# Mutations in a nanobody directed at a CHAP domain

The nanobody covers a helical stretch of a CHAP domain-containing protein from Sphingomonadales, together with neighbouring strands and loops. This surface mixes hydrophobic side chains with acidic and basic ones. All structures and binding outcomes described here are computed predictions, not measurements.

Target sequence: MQVKFLARTISAIVLAASLLPATANASRYLQCVPFAREVSGIDIRGNAKTWWAQAADRYDRGSNPREGSVLAMPGYGKMGYGHVAMVSKIVNDREILLTHANWSRRGGIERDVRAIDVSENGDWSRVKIWHSGSNGFGTTNYPAFGFIYANKTKRSDPFTLGDDVIRLAALER

Starting nanobody: EVQLVESGGGVVQPGGSLRLSCVASRITDSDRYMAWYRQTPGNQRDWLATISSSGRATYADSVKGRFTVSRDNAKNTVYLQMNSLRPEDTALYYCRDVFTDYWGQGTLVTVSS

Modelled complex:
Amino acid sequence: MQVKFLARTISAIVLAASLLPATANASRYLQCVPFAREVSGIDIRGNAKTWWAQAADRYDRGSNPREGSVLAMPGYGKMGYGHVAMVSKIVNDREILLTHANWSRRGGIERDVRAIDVSENGDWSRVKIWHSGSNGFGTTNYPAFGFIYANKTKRSDPFTLGDDVIRLAALER
Amino acid sequence: EVQLVESGGGVVQPGGSLRLSCVASRITDSDRYMAWYRQTPGNQRDWLATISSSGRATYADSVKGRFTVSRDNAKNTVYLQMNSLRPEDTALYYCRDVFTDYWGQGTLVTVSS
Repeated sequence: MQVKFLARTISAIVLAASLLPATANASRYLQCVPFAREVSGIDIRGNAKTWWAQAADRYDRGSNPREGSVLAMPGYGKMGYGHVAMVSKIVNDREILLTHANWSRRGGIERDVRAIDVSENGDWSRVKIWHSGSNGFGTTNYPAFGFIYANKTKRSDPFTLGDDVIRLAALER
Repeated sequence: EVQLVESGGGVVQPGGSLRLSCVASRITDSDRYMAWYRQTPGNQRDWLATISSSGRATYADSVKGRFTVSRDNAKNTVYLQMNSLRPEDTALYYCRDVFTDYWGQGTLVTVSS
């Protein structure tokens, strides 16, 4: 009887230990994508450069920053997979703060990092982002697609929208 | 450095509810984002929900409408209310302090008849 108790206790301890192993190194290489999703709530996956296209018909998009929106950037130079970063504050018409990962150092998290609009027309099509390693904006004017807004497009119910139902009925006449 | 302890896991029938708690200690940053994840054996941790320092909540599509995250800053506690539970919600549930990258040890939720 005691051998059975000891075997069950040992088995329970081993199972509990095997269910707890994974915490130590999970975030060693935190990429910008899972971090942006986590902090913004914009539930898009895959390489950062694909986020802009994936946001179509799922989220509102625009050329102007909003707090909580995601700045979406294509691949450029050595940044082949693009970049995504949450806008944490609006400073002025040409400056925002970003909260993001994997920019200044591999896997590093940065809060309230300065980013400036260096586009000719003030449309956020070209940006510089503060780099803590060089303690400055650097010389690269990164292209940007724009901003993905956290609010989702509310066109998911085709049978209860009055305009769509009315148009369909009109077409059948 | 932040320490996180999850609790409230257990065995529940399909359609049931559980409320998980995550208590944080040794907090030095008042502007904290807290998140919930879950993990099944052999898979990466899966993001579920985040609550901002101001209390704004966001959810993964897979749990939206069933799970609710909330916080009580006076108790340094974040909650995950899980309703309409399904067998596929069986997992080890973790909380995370987003900006410090600290994780709790997890609390087990089993949904089975």

Residues are numbered sequentially along each chain, not by an antibody scheme. The target's helix presents F35, R37, E38 and V39, its strands T99, I109 and R111, and its loops G41, D43 and R45. Each trial mutates the best design so far, initially the starting nanobody, and is compared with it.

## Trial 1: Y33M

Y33M, in CDR1, is expected to give a much weaker binder. The tyrosine packs against target V39, whereas the methionine variant has no reliable placement on the target. A flexible chain may be a poor substitute for a flat ring against this valine. The mutation is dropped.

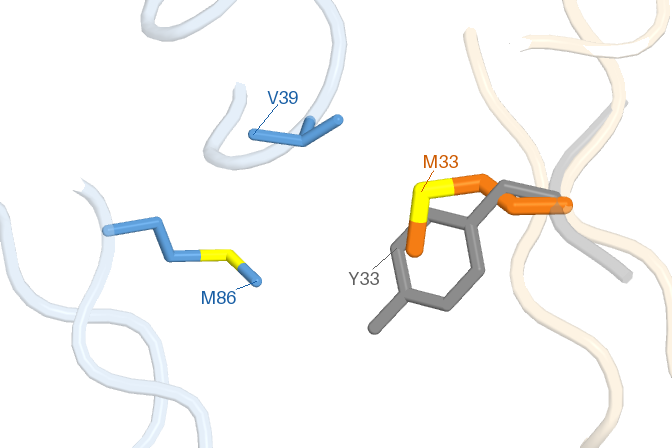
Y33M is laid onto the earlier pose near target V39 and M86, with the old side chain gray, the new one orange and target residues blue. Here and below, any dashes link polar atoms that lie close in one sampled model; some don't hold up in repeat predictions, and the text doesn't count them.

## Trial 2: T50L

With T50L, in CDR2, the modelled interface deteriorates sharply. The threonine rests against target E38 and hydrogen-bonds to its backbone. Leucine is bulkier and has no hydroxyl, and either difference could explain why no clear binding mode emerges. Threonine stays.

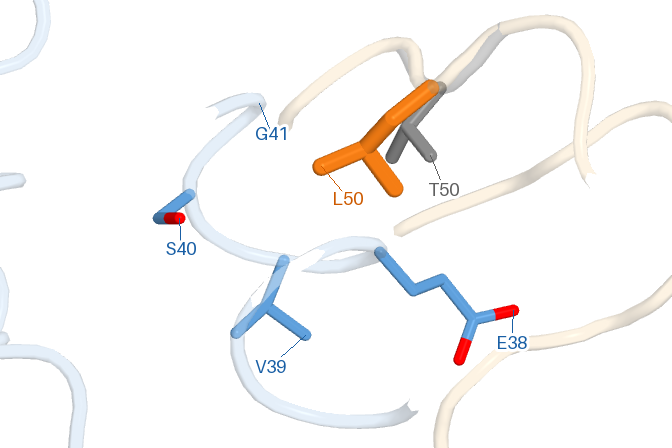
T50L is overlaid on the earlier pose, with target E38, V39, S40 and G41.

## Trial 3: T50A

T50A is predicted to be very harmful and is discarded. The complex is again uncertain, although alanine is too small to crowd the site. Both replacements lack a hydroxyl, suggesting that the hydrogen bond to the target E38 backbone matters.

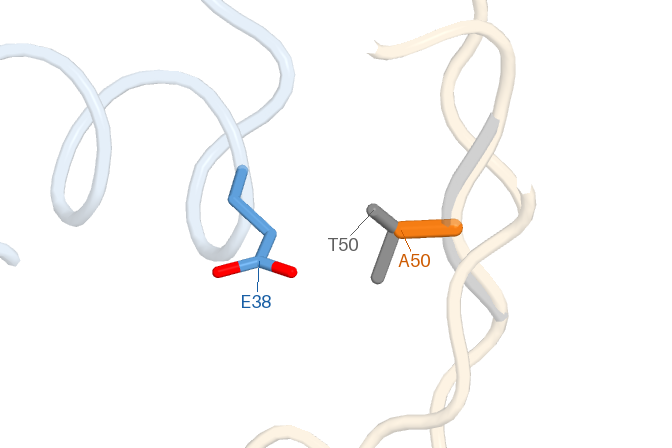
T50A is superimposed on the earlier pose beside target E38.

## Trial 4: F99L

The CDR3 mutation F99L makes binding far less likely, by the model. The phenylalanine lies against target F35, T99 and R111, while the leucine variant cannot be placed with confidence. Hydrophobicity alone seems insufficient where a ring can meet both an aromatic residue and an arginine. Phenylalanine is kept.

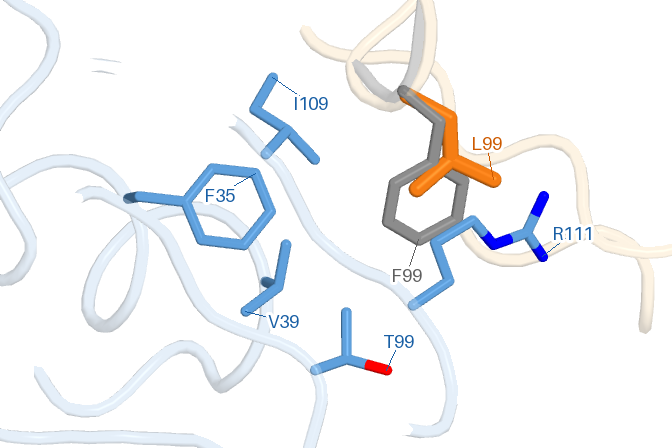
F99L is laid onto the earlier pose among target F35, V39, T99, I109 and R111.

## Trial 5: D101N

D101N, in CDR3, is predicted to bind better. The aspartate only grazes target I109, whereas the asparagine settles against it. The two are nearly the same size, so the gain may come from removing a charge beside a hydrophobic side chain. This variant becomes the best design so far.

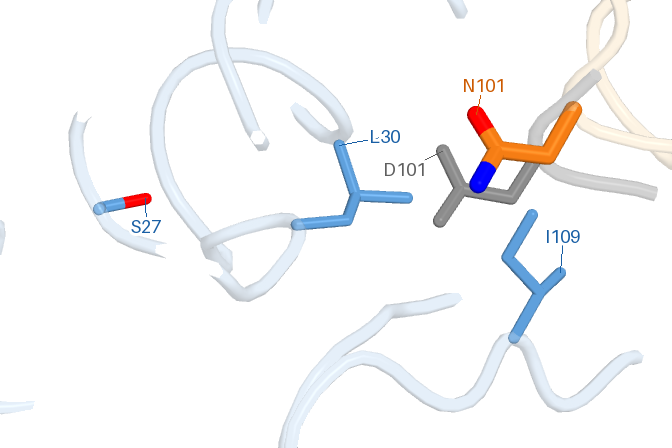
D101N is shown with target S27, L30 and I109.

## Trial 6: F99V

F99V is expected to be a far weaker binder. The nanobody adopts a different pose, in which the valine meets target Y76 instead of F35, T99 and R111. A short, branched side chain probably cannot span the original patch. The mutation is not retained.

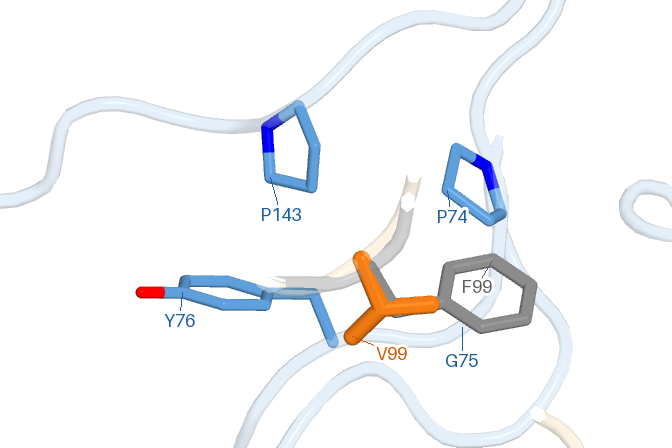
F99V is shown with the old binder laid onto the new pose, near target P74, G75, Y76 and P143.

## Trial 7: V98K

For V98K, in CDR3, the prediction is much worse binding. The valine packs against target F35 and E38, but the lysine variant finds no dependable pose. Although lysine could in principle pair with the glutamate, it may be too long and polar beside F35, and it adds a positive charge near binder R96. Valine remains.

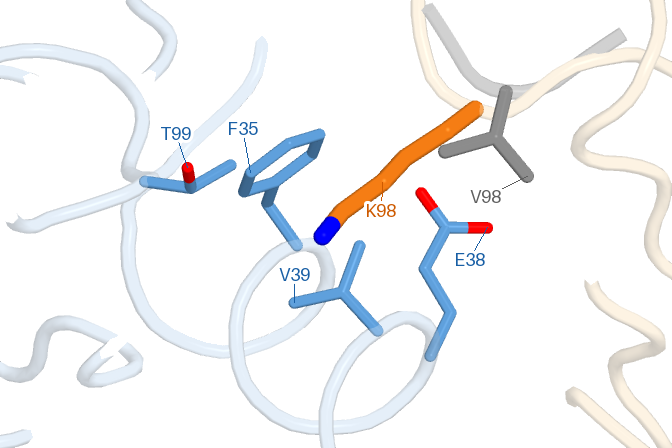
V98K is overlaid on the earlier pose, with target F35, E38, V39 and T99.

## Trial 8: F99S

The modelled interface deteriorates greatly with F99S, which is set aside. Serine offers little surface to replace the ring against target F35, T99 and R111, and the arrangement of the complex becomes uncertain. Together with leucine and valine, this points to a need for a large, probably aromatic side chain.

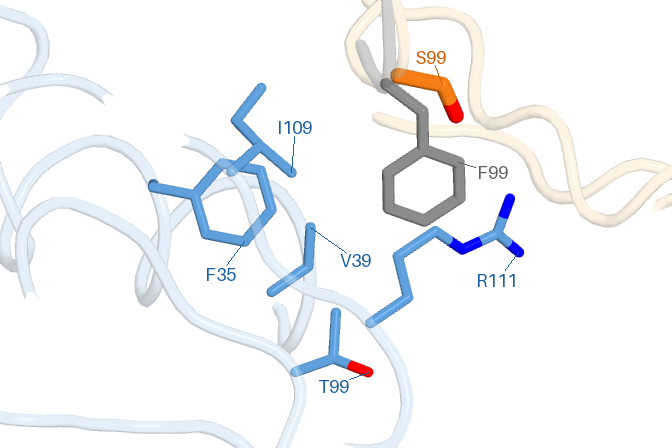
F99S is laid onto the earlier pose among target F35, V39, T99, I109 and R111.

## Trial 9: Y33W

Y33W is predicted to be helpful. In the best design so far, the tyrosine makes only marginal contact with target V39, whereas tryptophan packs against it. The pose shifts, and binder A35 and Y37 regain the packing on target E38 seen at the start. The broader ring plausibly seats the nanobody better on the helix. W33 is carried forward with N101.

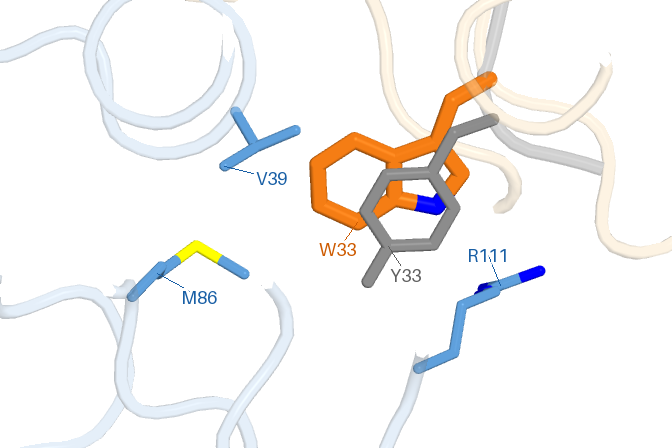
Y33W is shown with target V39, M86 and R111.

## Trial 10: R96A

R96A, in CDR3, leaves the nanobody much less likely to bind, by the model. The arginine lies along target E38 and forms a salt bridge with it. Alanine supplies neither the reach nor the charge, which may be why no convincing complex forms. Arginine is retained.

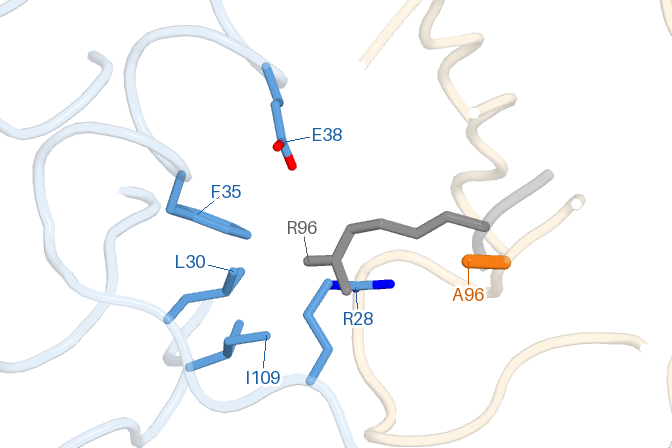
R96A is shown with target R28, L30, F35, E38 and I109.

## Trial 11: R96Y

R96Y is predicted to bind far worse and is also dropped. Tyrosine offers bulk and a hydroxyl but no salt bridge to target E38, and the variant lacks a trustworthy pose. Size evidently does not make up for the missing charge.

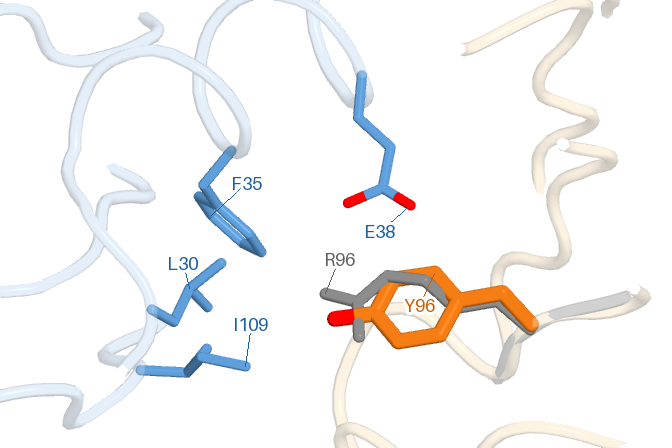
R96Y is superimposed on the earlier pose, with target L30, F35, E38 and I109.

## Trial 12: R56Y

R56Y, in CDR2, is predicted to be harmless but brings no clear gain. The arginine just brushes target D163, while the tyrosine makes no consistent target contact in a shifted pose. The contact with D163 therefore appears dispensable. The best design so far keeps R56.

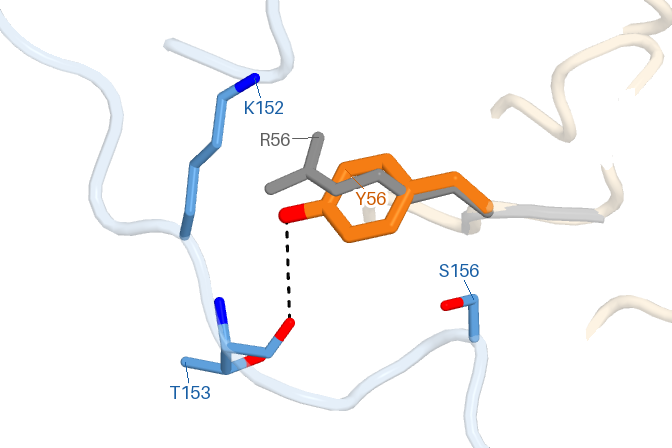
R56Y is shown with the old binder laid onto the new pose, near target K152, T153 and S156.

## Trial 13: R56K

R56K is expected to give a much weaker binder and is not adopted. Lysine loses the faint contact with target D163, and binder V98 no longer packs against target F35. Because lysine preserves the charge and tyrosine is tolerated without it, the local contacts do not explain so large a drop.

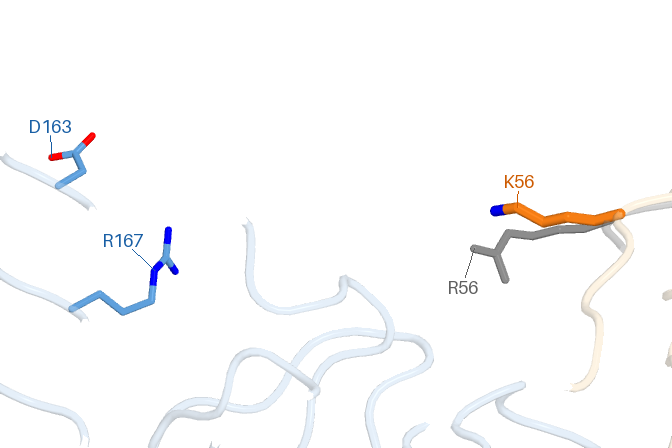
R56K is shown with target D163 and R167.

## Trial 14: N101G

With N101G, predicted binding is essentially unchanged. The pose shifts, and the asparagine's packing against target I109 gives way to a glancing contact. This suggests that D101N helps more by removing the aspartate than by adding packing. N101 stays.

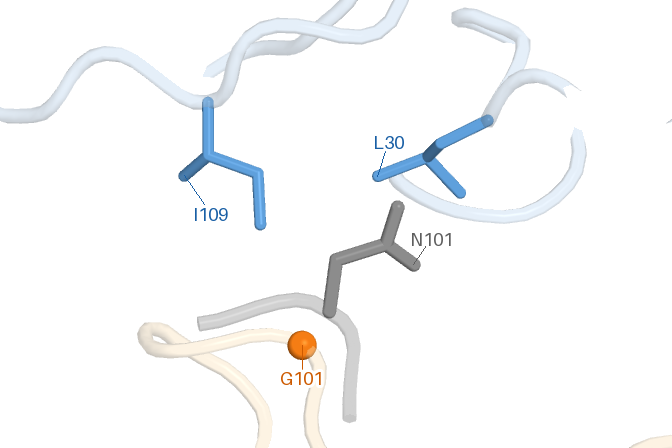
N101G is shown with target L30 and I109.

## Trial 15: R96N

R96N is predicted to be severely harmful and is discarded. Asparagine is polar but short and neutral, so it cannot reproduce the salt bridge to target E38, and no reliable pose results. All the replacements tried here remove the positive charge, consistent with that pairing anchoring the interface.

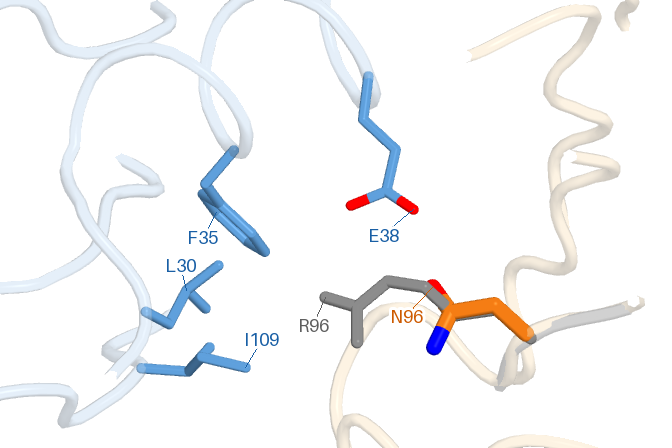
R96N is laid onto the earlier pose, with target L30, F35, E38 and I109.

## The final design and what the target wants

The best design overall carries Y33W and D101N. It is predicted to bind far better than the starting nanobody, with a confidently modelled interface.

Final nanobody: EVQLVESGGGVVQPGGSLRLSCVASRITDSDRWMAWYRQTPGNQRDWLATISSSGRATYADSVKGRFTVSRDNAKNTVYLQMNSLRPEDTALYYCRDVFTNYWGQGTLVTVSS

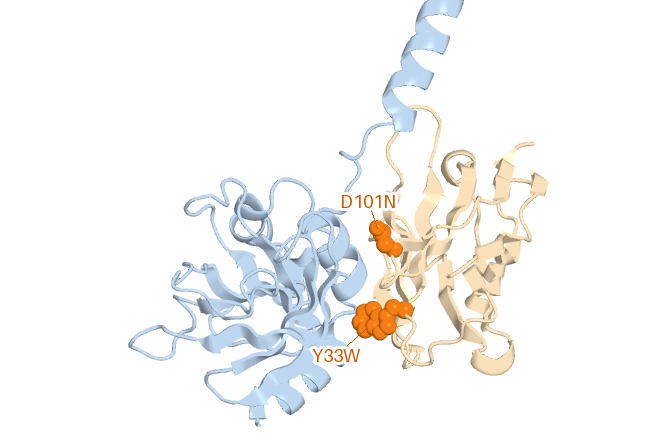
The whole final complex is shown with the target pale blue, the binder pale orange and the side chains that differ from the start as orange spheres.

The predictions favor a binder built around target E38. Binder R96 supplies the salt bridge, T50 hydrogen-bonds to the backbone, and compact, hydrophobic V98 packs against both E38 and F35. Beside this centre, they favor large rings: binder W33 on target V39, and binder F99 against target F35, V39, T99 and R111. Near target I109, binder position 101 does best uncharged, as asparagine or glycine.

Other modelled contacts are untested by mutation. Binder Y37 hydrogen-bonds to target E38, binder W47 covers the target from R37 to D43, and binder D31, D46 and D61 form salt bridges with target R111, R45 and K152, respectively.

The predictions argue against neutral residues at binder position 96, losing the hydroxyl at 50, and smaller, non-aromatic side chains at 33 or 99. They also disfavor lysine at 98 and, for unclear reasons, at 56.